Editing a nanobody against a cold-shock domain protein

The nanobody covered a β-sheet face of its target, a cold-shock domain (CSD)-containing protein. Exposed aromatic side chains formed the middle of this surface, and lysines and acidic residues lay around its rim. All structures and binding effects described here were computed, not measured.

Target sequence: MPVGRVKWFNAEKGFGFIEHPGHPDVFAHYSAIKSQGFRKLNEGDEVEFEVEEGQRGKGPQAKNIVVTKAAPEGGNNSRPQRQSRW

Starting nanobody: EVQLVESGGGLVQAGGSLRLSCAASGFISNFLLEGWYRQAPGKQRVVVASITSGGNTFYSNSVKGRFTISRDNAKNTVYLQMNSLKPEDTAVYYCAKFSLSGSYSSGYVADYWGQGTQVTVSS

Modelled complex:
């Protein structure tokens, strides 16, 4: 089962991309998320998915996406404390 | 270059139906998905329905069962059939298409948006 990490997902537009180590990034649409109700993807989520290969200028897209480990808050993009105290 | 033009909006009584159309003026290569989005007065624009290049559909919970998105590839046109309309469906409806420009790993998503069509549902 392919495993990857959500690169980014735009909830307004309804799509994003999954990093798939050793392979091209994979397109992810709301329709591909296995729990289709309210569930969305967040940057850094670890996911299992199936890959549907694209044809004629189209890249791979994900199917049956399941979040296996939710991204920790701040784990991907922690910033150093800025020193501007004025 | 590529322009999207919405049509089919208007004033309709609650319970009525409208069919929105979105025609593209040109070809968009490496197409990922397209859909309908709406913005009600004082609210953020939100997805209503979308369809991938492979034909997979998504509907927001507020329209599921009432709205249907479809595509006519020969006419380069996407439709939104809106049935059982409610006053809360009142909004400006936008169509959008999204394509990948560049490689998958470093690719940029190009957004194409229409100017919007007003849908007003009176009680």
């Amino acid at each position: 089962m392919p495993v990857g990490r959500v690169k980014w997902f735009n909830a307004e537009k309804g799509f994003g991309f999954i990093e798939h180590p050793g392979h091209p990034d994979v397109f992810a649409h709301y329709s591909a998320i296995k729990s289709q109700g309210f569930r969305k993807l967040n940057e850094g989520d670890e996911v299992e998915f199936e890959v549907e290969e694209g044809q004629r200028g189209k890249g791979p897209q994900a199917k049956n996406i399941v979040v296996t480990k939710a991204a920790p808050e701040g784990g991907n993009n922690s910033r150093p404390q800025r020193q501007s105290r004025w | 270059e590529v322009q999207l033009v919405e049509s089919g909006g208007g004033l309709v009584q609650a319970g009525g139906s409208l069919r929105l159309s979105c025609a593209a003026s040109g070809f968009i290569s490496n197409f990922l998905l397209e859909g309908w989005y709406r913005q009600a007065p004082g609210k953020q624009r939100v997805v209503v329905a979308s369809i991938t290049s492979g034909g997979n559909t998504f509907y927001s919970n507020s329209v599921k069962g009432r709205f249907t998105i479809s595509r006519d590839n020969a006419k380069n046109t996407v439709y939104l059939q809106m049935n059982s309309l409610k006053p809360e469906d009142t909004a400006v409806y936008y169509c959008a298409k999204f394509s990948l420009s560049g490689s998958y790993s470093s690719g940029y998503v190009a957004d194409y948006w229409g100017q919007g069509t007003q849908v007003t549902v009176s009680s």

Residues are numbered sequentially along each chain, not by an antibody scheme. At the start, the binder's L32 and L33 in CDR1, with F98, Y104 and V109 in CDR3, covered target W8, F15, F17 and F27. CDR2 met target H29 and Y30, while binder R45 and D111 formed salt bridges with target E12 and K13, respectively. Each candidate was compared with its parent, the best design up to that point.

1. With T52G, F58H, S105R and V109N, the candidate was predicted to bind far worse. In the parent, T52 and F58 rested on target H29 and Y30, V109 lay against target W8 and F15, and the S105 backbone hydrogen-bonded to target K7. The candidate could not be placed reliably, so loss of nonpolar cover over the aromatic face was only a plausible cause.

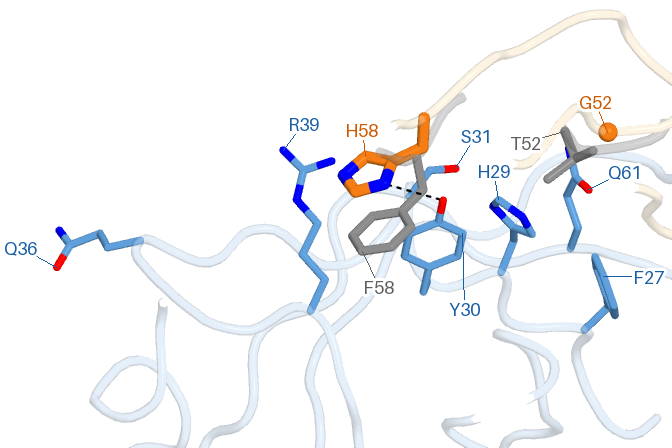
F58H and T52G near target H29 and Y30, with old side chains in gray, new ones in orange and target residues in blue. In every panel, a dashed line is a polar contact in that particular model; the description keeps to bonds found in a majority of the models.

2. G54N and D111E gave better predicted binding, and this candidate became the parent. Glycine 54 in CDR2 had made no lasting contact, whereas asparagine lay against target E52 and Q61 and hydrogen-bonded to both, as suits an amide that can donate and accept. E111 kept the salt bridge to target K13, although binder R45 lost its bridge to target E12. The new hydrogen bonds may have helped, but neither edit was tested alone.

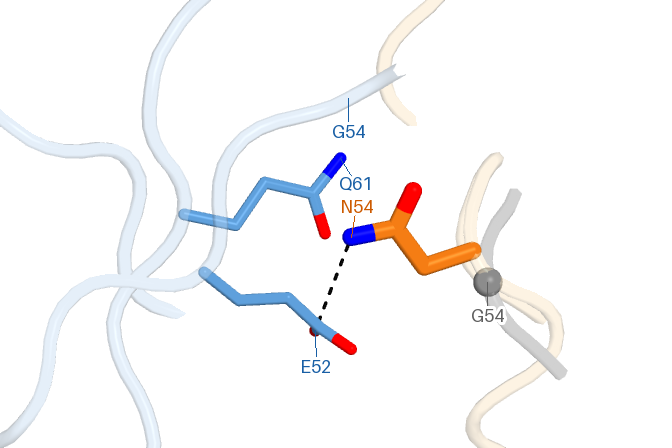
G54N beside target E52 and Q61.

3. The CDR2 pair F58L and Y59I was predicted to bind worse. Leucine still touched target Y30, but framework V47 no longer did, and position 59 had no steady contact in either form. A phenyl ring may fit against that tyrosine better than a smaller, branched side chain.

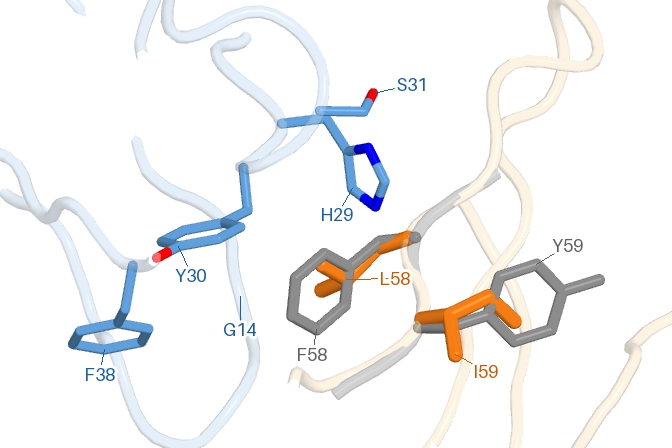
F58L and Y59I with target H29, Y30 and S31.

4. S29F, N54D, T57I and S99A left predicted binding about the same, and the parent was retained. D54 kept a hydrogen bond to target Q61 but put a negative charge near target E52. The other edited positions touched the target faintly or not at all. Any repulsion was apparently small or offset elsewhere.

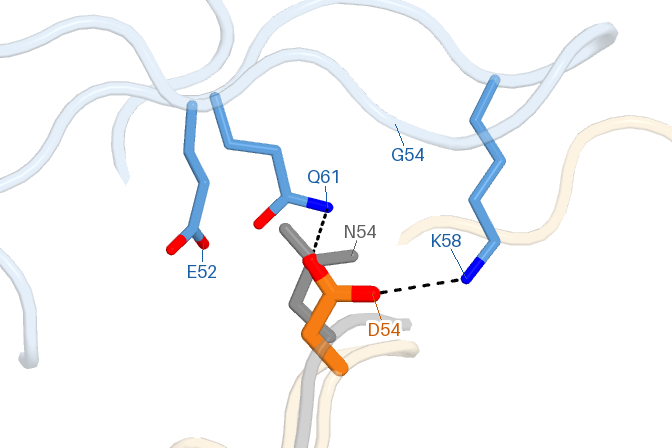
N54D near target E52, K58 and Q61.

5. The candidate carrying N54R and E111Y was predicted to bind far worse. It replaced the amide that had bonded to target E52 and Q61 with a long, positive side chain, and removed the charge paired with target K13. Either edit could have been responsible, and no dependable structure emerged to separate them.

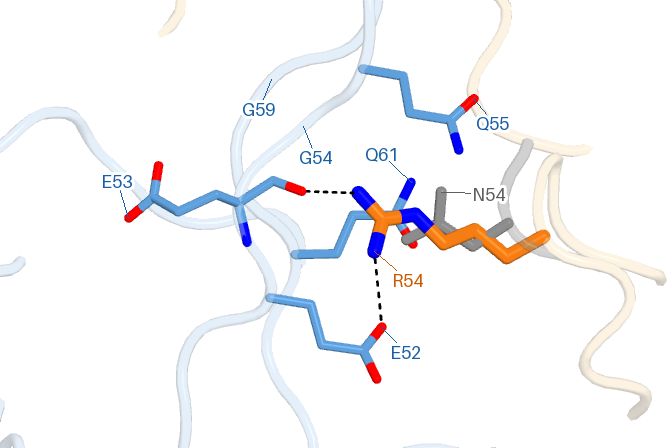
N54R with target E52, E53, Q55 and Q61.

6. F31I with T57I was predicted to bind better, and both edits were carried forward. I31 in CDR1 grazed target K58, where phenylalanine had made no steady contact, and I57 brushed target H29 and S31 as threonine had. These light contacts explained little. Elsewhere, N54 gained hydrogen bonds to the backbone of target E53 and Q55 while some framework contacts disappeared, suggesting a small shift in seating.

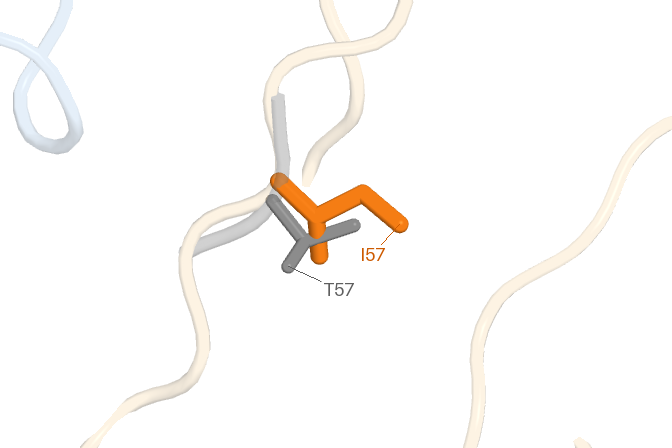
T57I, with no target residue near enough to be drawn.

7. After I31T, L33Y, T52A and Y104G, predicted binding was far worse. The parent's L33 and T52 had together covered target F15, F27 and H29, and its Y104 had spanned a patch including target F17, F27 and P60. Crowding at position 33 or lost packing at the other sites might have been to blame, but the modelled complex was too uncertain to tell.

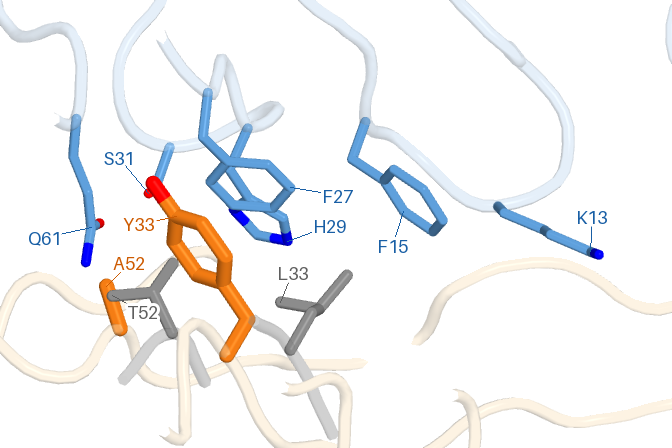
L33Y and T52A near target F15, F27 and H29.

8. L33V, Y104T, S105G and A110R produced a candidate predicted to bind better, which became the parent. V33 lay on target F15 and F27, where leucine had met F15 and H29. T104 gave up the tyrosine's broad packing, G105 lacked the earlier backbone bond to target K7, and R110 had no steady partner. Meanwhile, binder L32 reached target K58, and framework Q44 and V46 met target E12. No single edit could be credited, but the large tyrosine was evidently dispensable in this combination.

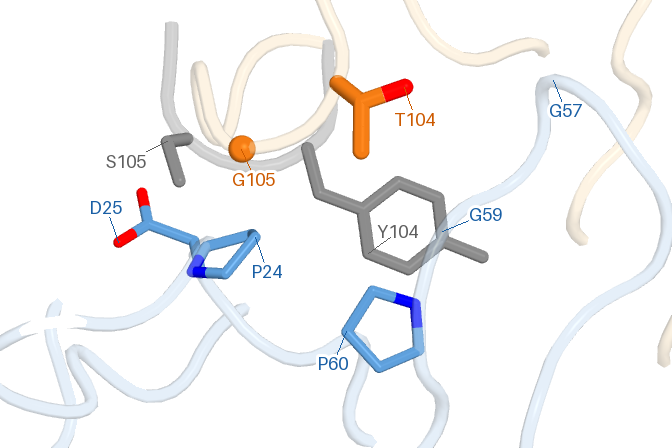
Y104T and S105G near target P24, D25 and P60, with the old binder laid onto the new pose.

9. Reverting to starting residues through V33L, N54G, I57T and G105S made predicted binding worse. L33 traded target F27 for H29, and G54 lost every steady contact with target E52, E53 and Q61. Positions 57 and 105 remained marginal. The result was consistent with a useful role for V33, N54 or both.

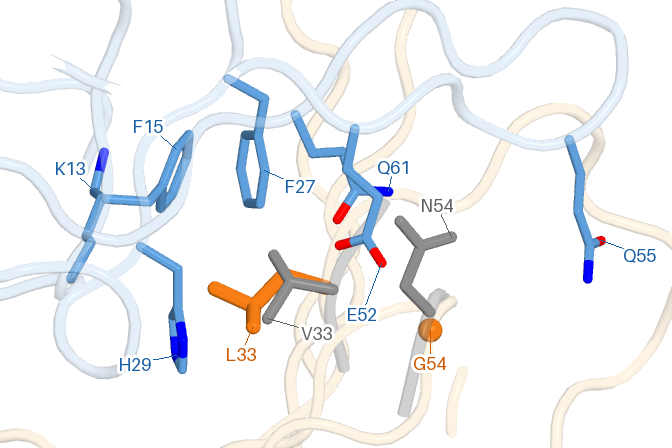
V33L and N54G with target F15, F27, H29, E52 and Q61.

10. The combination I31E, N54Q, I57Q and F98M was predicted to bind worse. Q54 still lay against target E52 and Q61 but made no hydrogen bonds, perhaps because its extra methylene misplaced the amide. M98 kept target F15 and lost K13. E31 only skimmed target K58, forming no salt bridge, and binder L32 and L100 both lost contact with that lysine.

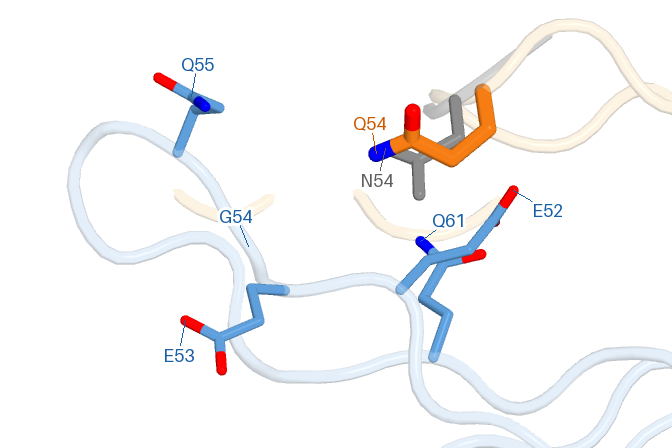
N54Q beside target E52, E53 and Q61.

11. V33M together with N54S worsened predicted binding. Methionine added target H29 to the F15 and F27 contacts of valine. The short serine hydrogen-bonded to target Q61 but lost the asparagine's bonds to target E52 and E53, and several framework contacts with target E12 vanished. Wider contact at position 33 did not ensure a better candidate.

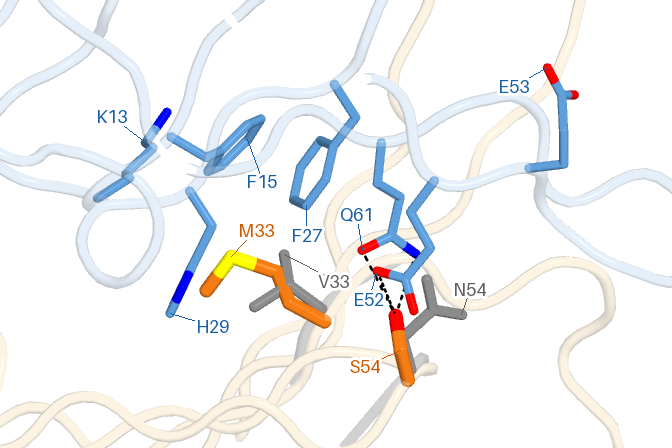
V33M and N54S with target F15, F27, H29, E52 and Q61.

12. With I31Y and T52A, the nanobody was predicted to bind worse. Y31 settled against target K58 and A52 still touched target H29, so the edited sites showed no obvious defect. Nearby, however, binder N54 lost its bond to the target E53 backbone and N56 its bond to target E52, which suggested a disturbed CDR2.

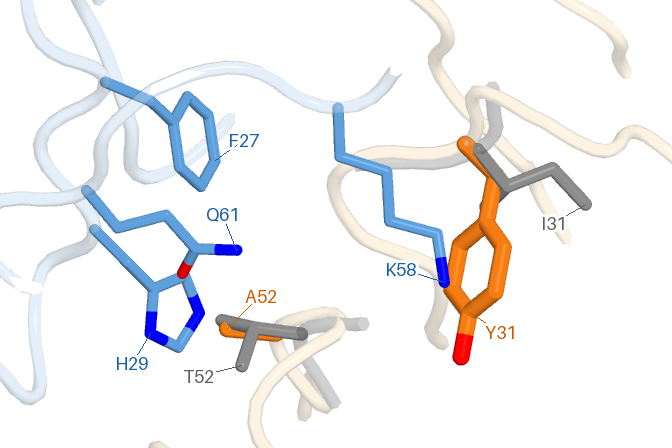
T52A and I31Y near target F27, H29 and K58.

13. F98M and S106H made no appreciable difference to predicted binding and were not kept. M98 again held target F15 without K13. H106 preserved the bond to target K7, which ran through the binder's backbone and so needed no particular side-chain group. The two CDR2 bonds lost in candidate 12 were lost here too, so their absence alone probably did not explain that earlier result.

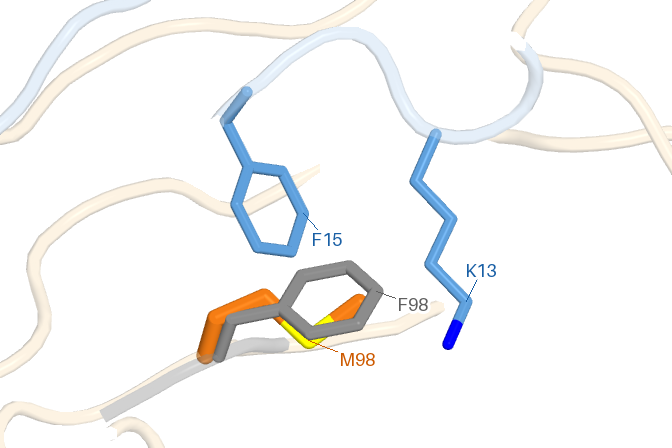
F98M beside target K13 and F15.

14. T52H, I57L, F58L and E111D yielded a candidate predicted to bind far worse. No trustworthy pose was obtained. Since L58 and D111 had each appeared in designs with a defined interface, suspicion fell on the bulky H52, where threonine had fitted against target H29, although that edit was not isolated.

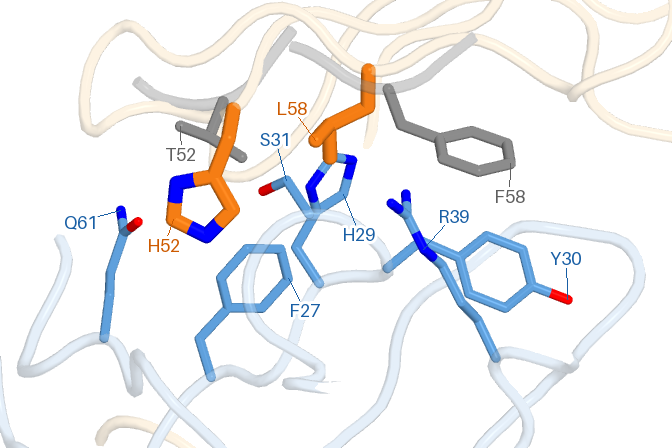
F58L and T52H near target F27, H29 and Y30, with the candidate laid onto the parent's pose.

15. For V33T with F58D, predicted binding was worse. T33 kept valine's partners and hydrogen-bonded to target H29, while D58 gained a hydrogen bond to target Y30 and a salt bridge to target R39. These bonds may not have repaid the cost of stripping water from polar groups on an aromatic surface. Framework contacts with target E12 were also lost.

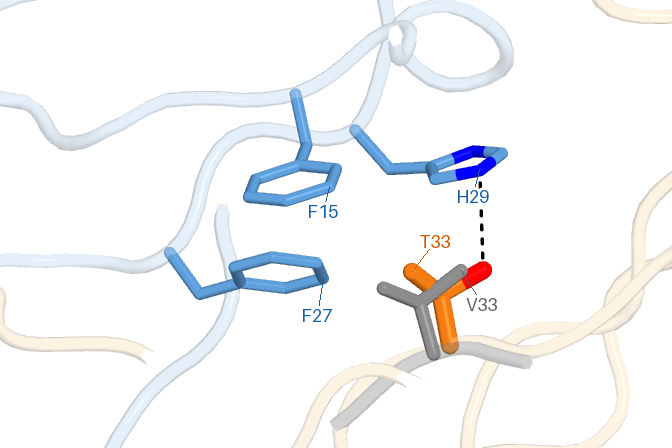
V33T with target F15, F27 and H29.

16. The candidate with I31E and S53Q was predicted to bind worse. Q53 stayed against target K58 but lost the serine's hydrogen bond to target Q61. As in candidate 10, E31 made no salt bridge, and binder L32 and L100 came away from target K58. That lysine may be better served by nonpolar packing along its chain than by an acid at position 31.

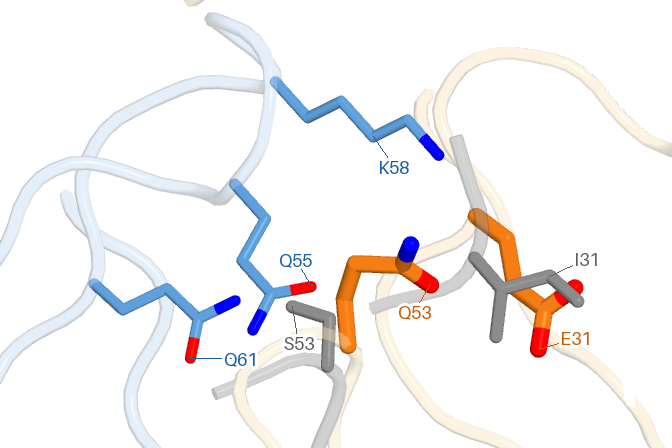
S53Q and I31E near target Q55, K58 and Q61.

17. I31A and G107Y led to worse predicted binding. A31 grazed target K58 as isoleucine had, but Y107 lost glycine's backbone bond to target W8 and found no replacement. Neighbouring S106 also lost its bond to target K7. Glycine may have allowed a turn in CDR3 that tyrosine could not readily adopt.

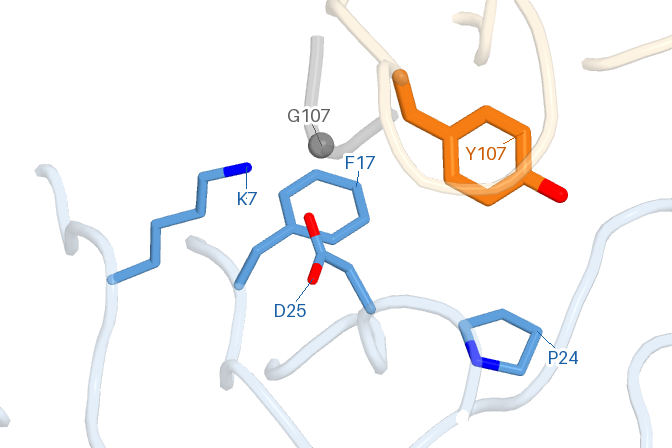
G107Y with target K7, F17, P24 and D25.

Candidate 8 was the best design overall, carrying F31I, L33V, G54N, T57I, Y104T, S105G, A110R and D111E. It was predicted to bind far better than the starting nanobody, with moderate confidence in the modelled interface.

Final nanobody: EVQLVESGGGLVQAGGSLRLSCAASGFISNILVEGWYRQAPGKQRVVVASITSNGNIFYSNSVKGRFTISRDNAKNTVYLQMNSLKPEDTAVYYCAKFSLSGSTGSGYVREYWGQGTQVTVSS

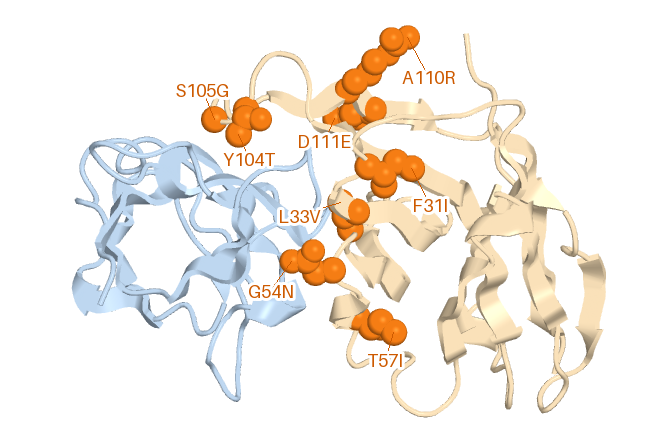
The final complex, with the target in pale blue, the binder in pale orange and side chains that differ from the start as orange spheres.

The predictions favored mostly nonpolar cover for the target's aromatic face: binder L32, V33, F98, L100 and V109 over target F15, F17 and F27, a compact T52 against target H29, and F58 against target Y30. Methionine appeared acceptable at binder position 98. At the rim they favored short polar side chains, with S53 and N54 facing target Q61 and E52, and an acid at position 111 for target K13. CDR3 held target K7 and W8 through its backbone at positions 106 and 107, with glycine apparently preferred at 107.

Because the edits came in groups, the features to avoid remained inferences. On the binder, they were bulk at positions 52 and 107, long side chains at 53 and 54, loss of the negative charge at 111, and polar replacements at 33 and 58, even where these added hydrogen bonds.